# Working through a nanobody's interface with a bacterial RidA protein

The starting design is a 120-residue nanobody with no reliably predicted position on its target, a bacterial RidA family protein. All structures and binding outcomes here come from computation, not from experiment.

Target sequence: MSRSSKEVFYHGKDFTKDFGYAQAVTVGSTLYISGTVSLDDEGKLVAPGDIRGQTRRIYEDLQRILEVHGVTFSDVIKEAIFTTDIDRFKEEAMPVRAEFYQGHTLPASSAWLQVSRLAFPEFLVEIEAIAVLP

Starting binder sequence: QVQLQESGGGSVQAGGSLRLSCVASGSTSGILRMDWYRQAPGKQRELVAGINYFGVTKYGDFVKGRFTISRDNAKNTVYLQMDSLKPEDTAVYYCAASDSLSLTVAPKYWGHGTQVTVSS

Predicted structure:
Amino acid sequence: MSRSSKEVFYHGKDFTKDFGYAQAVTVGSTLYISGTVSLDDEGKLVAPGDIRGQTRRIYEDLQRILEVHGVTFSDVIKEAIFTTDIDRFKEEAMPVRAEFYQGHTLPASSAWLQVSRLAFPEFLVEIEAIAVLP
Amino acid sequence: QVQLQESGGGSVQAGGSLRLSCVASGSTSGILRMDWYRQAPGKQRELVAGINYFGVTKYGDFVKGRFTISRDNAKNTVYLQMDSLKPEDTAVYYCAASDSLSLTVAPKYWGHGTQVTVSS
């Protein structure tokens, strides 16, 4: 049996090539979305200090990725949320997440975690996701 | 804002070495990359080396392994070790900083520069 082919996608964030990772990877019918943080396509921090704004930027990026691959938030089967402040996330960022999932099924597999620190101190939220392709 | 202070410049014979330092101060929490540029009289300013917060580096083609950039996050300091210096390396060397992880986005902040002179 042949192996499923692997294809990588940068989705406008080509600067991540220098770090050795891609924004998304497909294997068979599965889309793996790398941990996404509040950076624009030039690698600049968006919404410093603002967990609501960072969450909005992350979900905007996730939406673009899903659209390029012909799927929606309803096709996300796994979501992992890492934040430096879970109480602020629940209060300020959850309404943003709810906005993007409006009219979509929520992922059945989910984890929400507080961590001491993300890769850069000003990152307040990082979200990775897995979606099923048609 | 961000202030950048270069040091370590001076005169050296061809084949010699110098180590430049640049200390960032002020509102440094948003700095994602630090670079060295140089400008010789009558020439355009050109990238020597850059290093982002995660240690990813880029070098100008003319460097050819002679220079090494490094960073000390605890001291908000970037270094340029320059070995096998040539007279054509004579220039003012500028420290620069960027709010982008990208190695190609233009710097936002600039130091005042330090002179490096290499005699034949």
């Amino acid at each position: 049996m042949s192996r499923s082919s692997k294809e990588v996608f940068y989705h406008g964030k080509d600067f991540t090539k220098d770090f050795g990772y891609a924004q998304a990877v497909t294997v068979g019918s599965t889309l793996y979305i790398s941990g996404t943080v509040s950076l624009d396509d030039e690698g600049k921090l968006v919404a410093p200090g603002d967990i609501r704004g960072q969450t909005r930027r992350i979900y905007e990026d996730l939406q673009r990725i899903l659209e390029v691959h012909g799927v929606t938030f309803s096709d996300v089967i796994k979501e992992a949320i890492f934040t430096t402040d879970i109480d602020r996330f629940k209060e300020e960022a959850m309404p943003v997440r709810a906005e993007f999932y409006q009219g979509h099924t929520l992922p059945a597999s989910s984890a929400w975690l507080q961590v001491s620190r993300l890769a850069f101190p000003e990152f307040l939220v990082e979200i990775e996701a897995i979606a099923v392709l048609p | 804002q961000v202030q950048l202070q270069e040091s370590g410049g001076g005169s050296v014979q061809a084949g010699g070495s110098l180590r430049l330092s640049c200390v960032a101060s002020g509102s440094t929490s948003g700095i994602l990359r630090m670079d060295w540029y140089r400008q010789a009289p009558g020439k355009q300013r050109e990238l020597v080396a850059g290093i982002n917060y995660f240690g990813v580096t880029k070098y100008g083609d003319f460097v050819k392994g002679r220079f090494t950039i490094s960073r000390d996050n605890a001291k908000n300091t970037v270094y340029l070790q320059m070995d096998s210096l040539k007279p054509e390396d004579t220039a003012v060397y500028y420290c620069a900083a960027s709010d982008s992880l990208s190695l190609t986005v233009a710097p936002k902040y600039w130091g005042h520069g330090t002179q490096v002179t290499v005699s034949s």

Residues are numbered sequentially along each chain, not by an antibody scheme. Every mutation is in the binder, within its binding loops CDR1, CDR2 and CDR3. Each design is built from the running best and compared with it.

## 1. S27K

Problem: Does S27K, in CDR1, help or harm binding?

Solution: Neither, really: predicted binding is about the same. The binder has no settled pose with serine or with the positively charged lysine, so there are no contacts to compare. The starting design remains the running best.

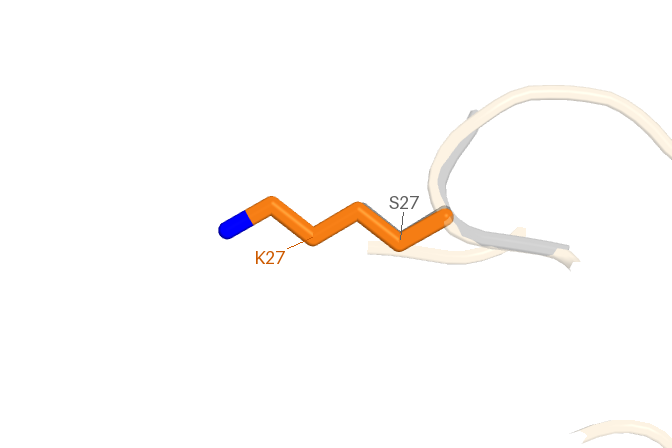
S27K is shown with the old side chain gray and the new one orange; target residues, blue in close-ups, are too distant to appear here. In every panel, a dashed line is a polar contact in that particular model; the description keeps to bonds found in a majority of the models.

## 2. T28E, L101F and V105G

Problem: Should you prioritize a design with T28E in CDR1 and L101F and V105G in CDR3?

Solution: Yes, predicted binding rises. The binder now takes a defined pose, its Phe101 resting against target Leu39, Phe120 and Phe123 and sharing a backbone-to-backbone hydrogen bond with target Gly43. Binder Glu28 only grazes target Glu122, and binder Gly105 makes no lasting contact.

An aromatic ring plausibly suits this hydrophobic patch, though no mutation is tested separately. All three enter the running best.

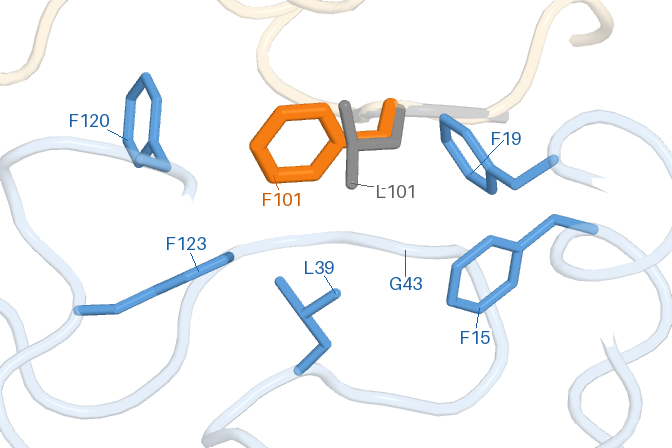
L101F is shown among target Phe15, Phe19, Leu39, Gly43, Phe120 and Phe123.

## 3. S27K

Problem: If S27K were made in this new background, would the binder lose grip?

Solution: No, its grip is predicted to tighten, and S27K is carried forward. Neither binder Ser27 nor Lys27 touches the target consistently, so the contacts leave the gain unexplained. A mutation that is neutral in one background can still matter in another.

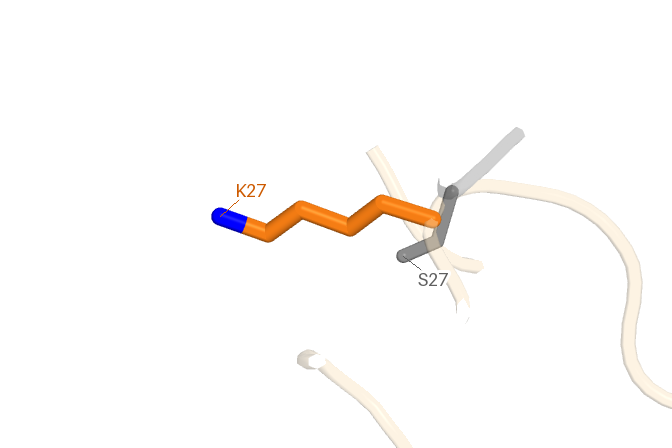
S27K is shown with no target residue near enough to draw.

## 4. S29Q, L32F and F101T

Problem: Should S29Q and L32F in CDR1, with F101T in CDR3, go into affinity maturation?

Solution: No, they severely undermine predicted binding and are dropped. In the running best, Ser29 brushes target Leu45, Phe120 and Glu122, binder Leu32 leans on target Phe120, and binder Phe101 nestles among target Phe19, Leu39, Phe120 and Phe123. The new design has no dependable pose. Threonine probably cannot fill the ring's place, but the larger CDR1 side chains may also contribute.

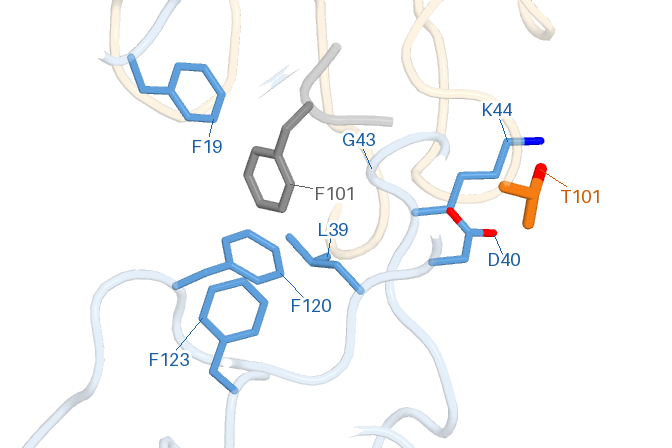
F101T is overlaid on the earlier pose, near target Phe19, Leu39, Gly43, Phe120 and Phe123.

## 5. L32M and N52L

Problem: Do L32M in CDR1 and N52L in CDR2 help or harm?

Solution: They harm predicted binding greatly, so the running best stands. Beforehand, binder Leu32 meets target Phe120 and binder Asn52 meets target Phe19; afterwards, the binder cannot be placed reliably. Both replacements are hydrophobic, which suggests that greasiness alone is not enough beside these rings.

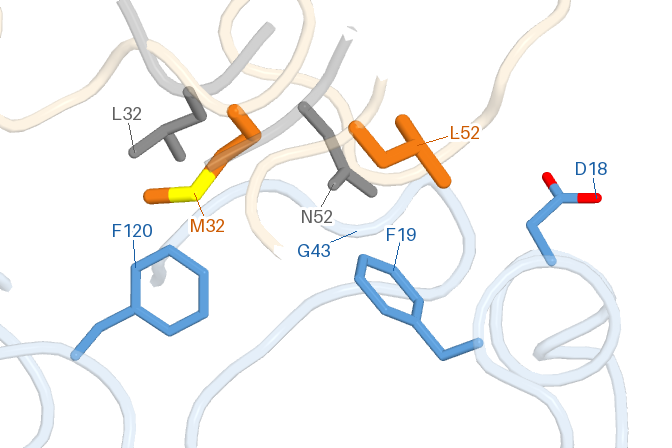
L32M and N52L are shown with target Asp18, Phe19, Gly43 and Phe120.

## 6. D99T and S100G

Problem: Does the CDR3 pair D99T and S100G deserve priority?

Solution: No, predicted binding falls steeply, and the pair is left behind. Binder Asp99 forms a salt bridge with target Lys44, while binder Ser100 lies against that lysine and hydrogen-bonds to the backbone of target Glu42. With the mutations, no clear pose remains. The lost charge, the lost serine hydroxyl or glycine's flexibility could each be responsible.

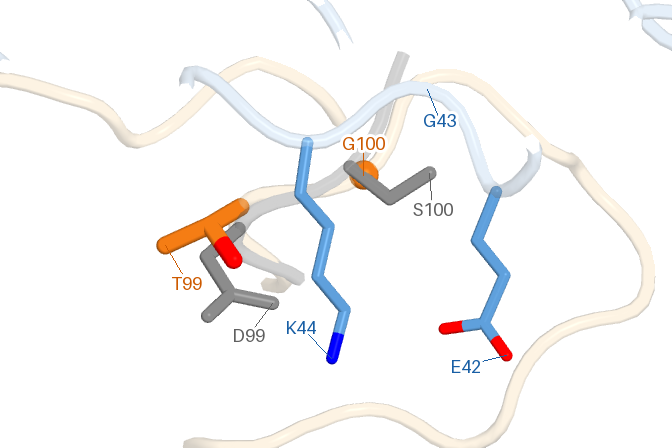
S100G and D99T are overlaid on the earlier pose, beside target Glu42, Gly43 and Lys44.

## 7. Y53D, D99A and S100G

Problem: Would Y53D in CDR2, with D99A and S100G in CDR3, cost the binder its grip?

Solution: Yes, its modelled grip loosens sharply, and none is kept. The mutations remove the same two CDR3 side chains as design 6, plus the binder's Tyr53 ring, which sits on target Phe120 and Pro121. The resulting pose is uncertain. Aspartate seems a poor partner for that nonpolar surface, but its share of the loss is unknown.

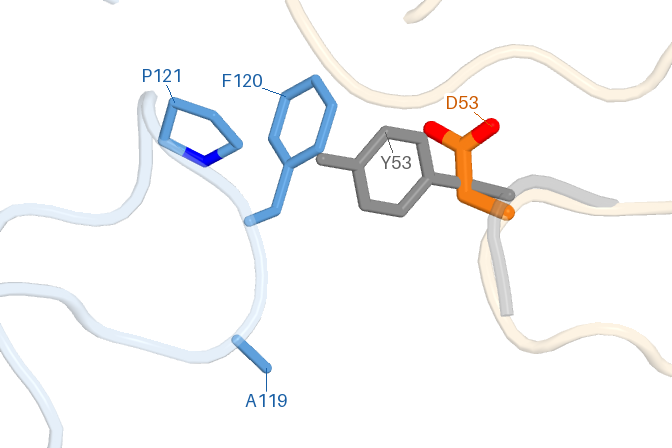
Y53D is overlaid on the earlier pose, beside target Ala119, Phe120 and Pro121.

## 8. S100F

Problem: Does S100F, alone in CDR3, belong in affinity maturation?

Solution: No, it is predicted to weaken binding drastically, and the running best keeps serine. Binder Ser100 fits against target Lys44 and bonds to the backbone of target Glu42, whereas the phenylalanine design finds no convincing pose. The ring cannot supply that hydrogen bond and is probably too bulky so close to the target loop.

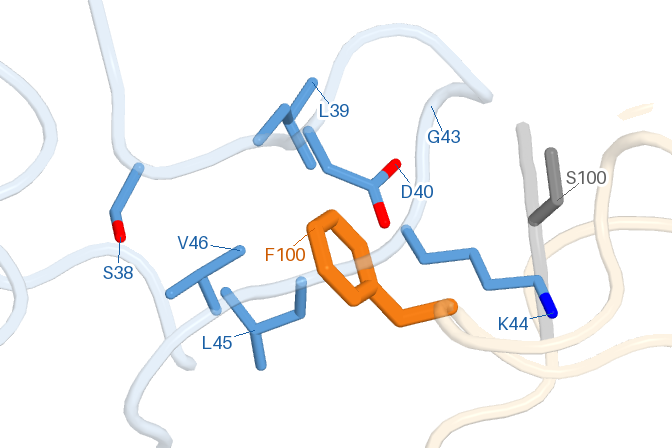
S100F is overlaid on the earlier pose, near target Leu39, Asp40, Gly43, Lys44 and Leu45.

## 9. Y53K and F101S

Problem: Are Y53K in CDR2 and F101S in CDR3 a help or a harm?

Solution: A large predicted harm, so both are discarded. Binder Tyr53 covers target Phe120 and Pro121, and binder Phe101 occupies the neighbouring hydrophobic patch. With lysine and serine, the placement becomes unreliable. Lost aromatic packing is a likely cause, though the two effects cannot be separated.

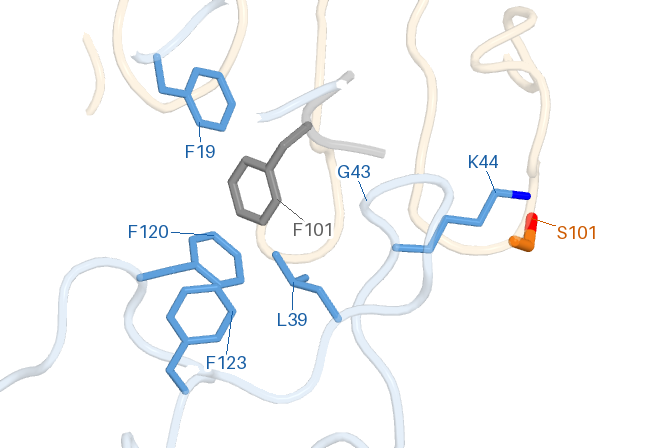
F101S is overlaid on the earlier pose, among target Phe19, Leu39, Phe120 and Phe123.

## 10. L32A and G105V

Problem: Should you prioritize L32A in CDR1 together with G105V in CDR3?

Solution: Yes, predicted binding rises greatly, and this design becomes the running best. Where binder Leu32 presses on target Phe120, Ala32 only skims it. Binder Val105, a return to the starting residue, lightly touches target Glu42 and Lys44, where glycine has no steady partner.

Elsewhere, binder Lys27 gains a salt bridge with target Glu122, and binder Ser29 packs against and hydrogen-bonds to the same glutamate. Binder Asp99 loses its salt bridge with target Lys44. The smaller alanine may let CDR1 settle closer, or valine may steady CDR3; the credit belongs to the pair.

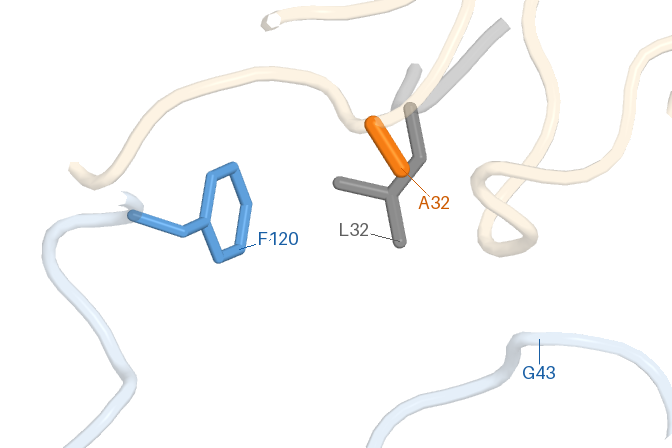
L32A is shown with target Gly43 and Phe120.

## 11. S100N, F101D and S102D

Problem: With S100N, F101D and S102D in CDR3, would the binder lose its hold?

Solution: Yes, its hold is expected to loosen greatly, so the running best is unchanged. Binder Ser100 bonds to target Glu42, binder Phe101 fills the hydrophobic patch, and binder Ser102 rests on target Phe15. Once they are replaced, no trustworthy pose emerges. Burying two carboxylates among nonpolar side chains is probably costly, particularly with acidic target residues nearby.

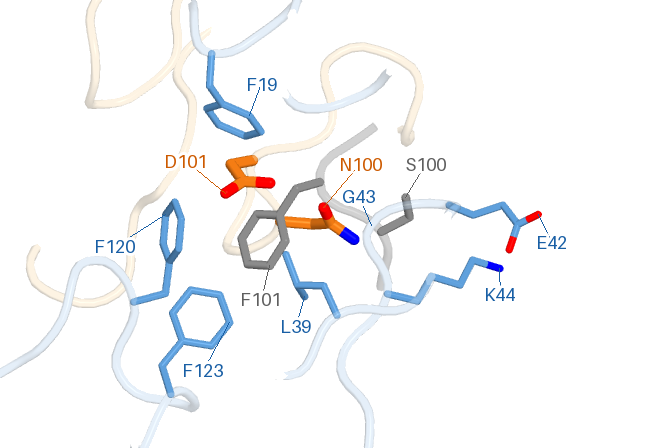
F101D and S100N are shown with target Phe19, Leu39, Glu42, Lys44, Phe120 and Phe123.

## 12. S100A

Problem: Should S100A, in CDR3, go forward into affinity maturation?

Solution: No, it lowers predicted binding, though less drastically than S100F does in design 8. Binder Ala100 still lies against target Lys44 but lacks the hydroxyl that bonds to the backbone of target Glu42.

Other contacts shift too. Binder Phe54 leaves target Phe120 and Phe123, binder Leu103 leaves target Asp18, and binder Lys108 approaches the like-charged target Lys44. Binder Asp99 regains its salt bridge and binder Ser102 gains a backbone hydrogen bond with target Glu42, apparently without compensating. The hydroxyl may therefore help align the wider interface, and serine stays.

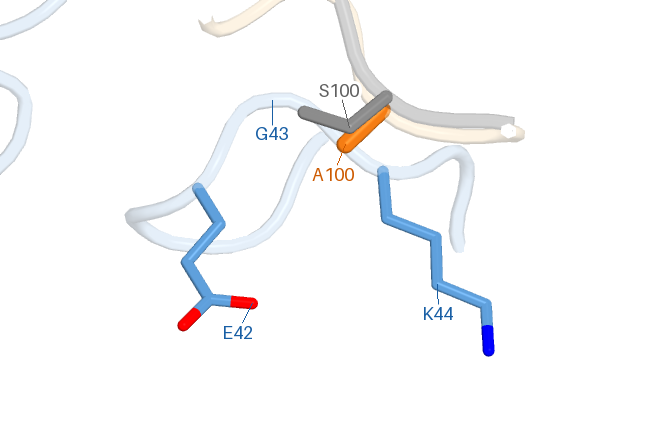
S100A is shown beside target Glu42, Gly43 and Lys44.

## 13. N52S, Y53F and F54Y

Problem: Do the CDR2 mutations N52S, Y53F and F54Y help or harm?

Solution: They harm computed binding severely and are not retained. Binder Asn52 grazes target Phe19, binder Tyr53 lies on target Phe120 and Pro121, and binder Phe54 contacts target Phe19, Ala119, Phe120 and Phe123. These conservative mutations leave the pose unresolved. A hydroxyl added at position 54 may sit badly in its nonpolar surroundings, but either other mutation could matter.

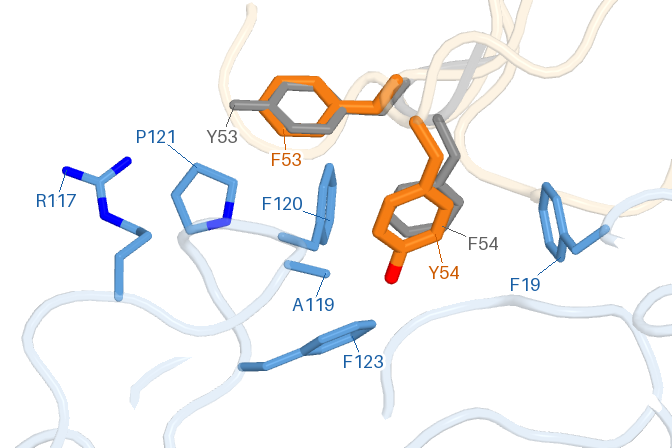
F54Y and Y53F are shown with target Phe19, Arg117, Ala119, Phe120, Pro121 and Phe123.

## 14. D99W

Problem: Is D99W, in CDR3, a priority when choosing binders to make?

Solution: No, predicted binding drops sharply, and aspartate stays. Even without its salt bridge, binder Asp99 sits against target Lys44, while the tryptophan design has no secure placement. A small acidic residue plausibly suits this spot better than a large neutral ring.

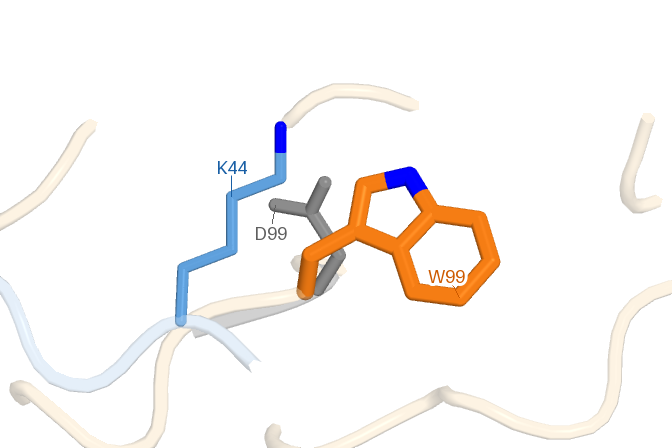
D99W is shown beside target Lys44.

## 15. A32R and D99E

Problem: Would A32R in CDR1 and D99E in CDR3 loosen the binder's grip?

Solution: Yes, its predicted grip is far weaker, and neither is adopted. Binder Ala32 just reaches target Phe120 and binder Asp99 adjoins target Lys44; the longer replacements yield no definite pose. Glutamate preserves the charge, so its extra length, or arginine's bulk and charge, may be the trouble.

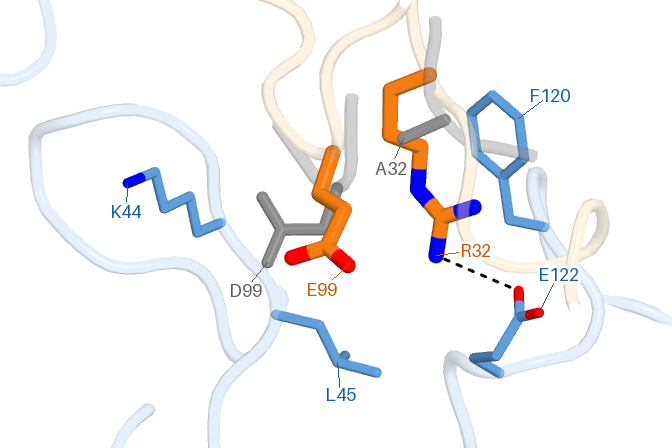
D99E and A32R are shown with target Lys44, Leu45, Phe120 and Glu122.

## What the target wants

Design 10 is the overall best, with a confidently modelled interface and far better predicted binding than the start. It carries S27K, T28E, L32A and L101F, with position 105 back at valine.

Final binder sequence: QVQLQESGGGSVQAGGSLRLSCVASGKESGIARMDWYRQAPGKQRELVAGINYFGVTKYGDFVKGRFTISRDNAKNTVYLQMDSLKPEDTAVYYCAASDSFSLTVAPKYWGHGTQVTVSS

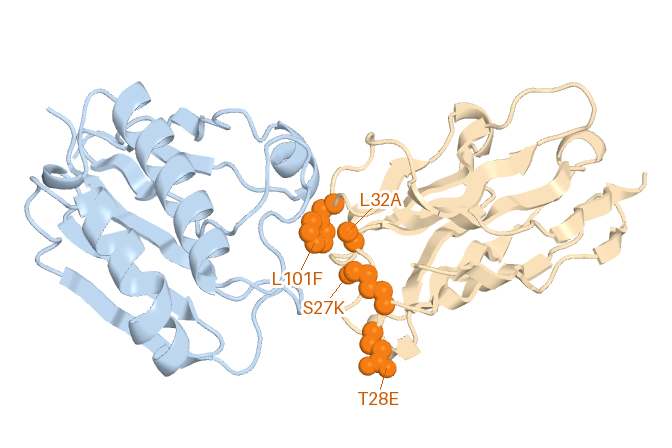
The whole final complex shows the target in pale blue, the binder in pale orange, and side chains that differ from the start as orange spheres.

The predictions favor aromatic rings over the target's hydrophobic surface. Binder Phe54 and Phe101 share target Phe19, Phe120 and Phe123, while binder Tyr53 covers target Phe120 and Pro121. Binder Val56, Ser102 and Leu103 extend the contact across the target's helical Phe15, Asp18 and Phe19.

Around that core, they favor well-fitted polar groups: binder Lys27 and Ser29 facing target Glu122, binder Asp99 beside target Lys44, and the binder's Ser100 hydroxyl at the backbone of target Glu42. A small alanine is favored at binder position 32, at least alongside Val105.

The clearest things to avoid, on these predictions, are bulky rings at binder positions 99 and 100 and loss of the Ser100 hydroxyl. Combined mutations also argue, less directly, against replacing the binder's rings at 53 and 101 with small polar or charged residues, placing large side chains at 32, or assuming that conservative CDR2 swaps are harmless.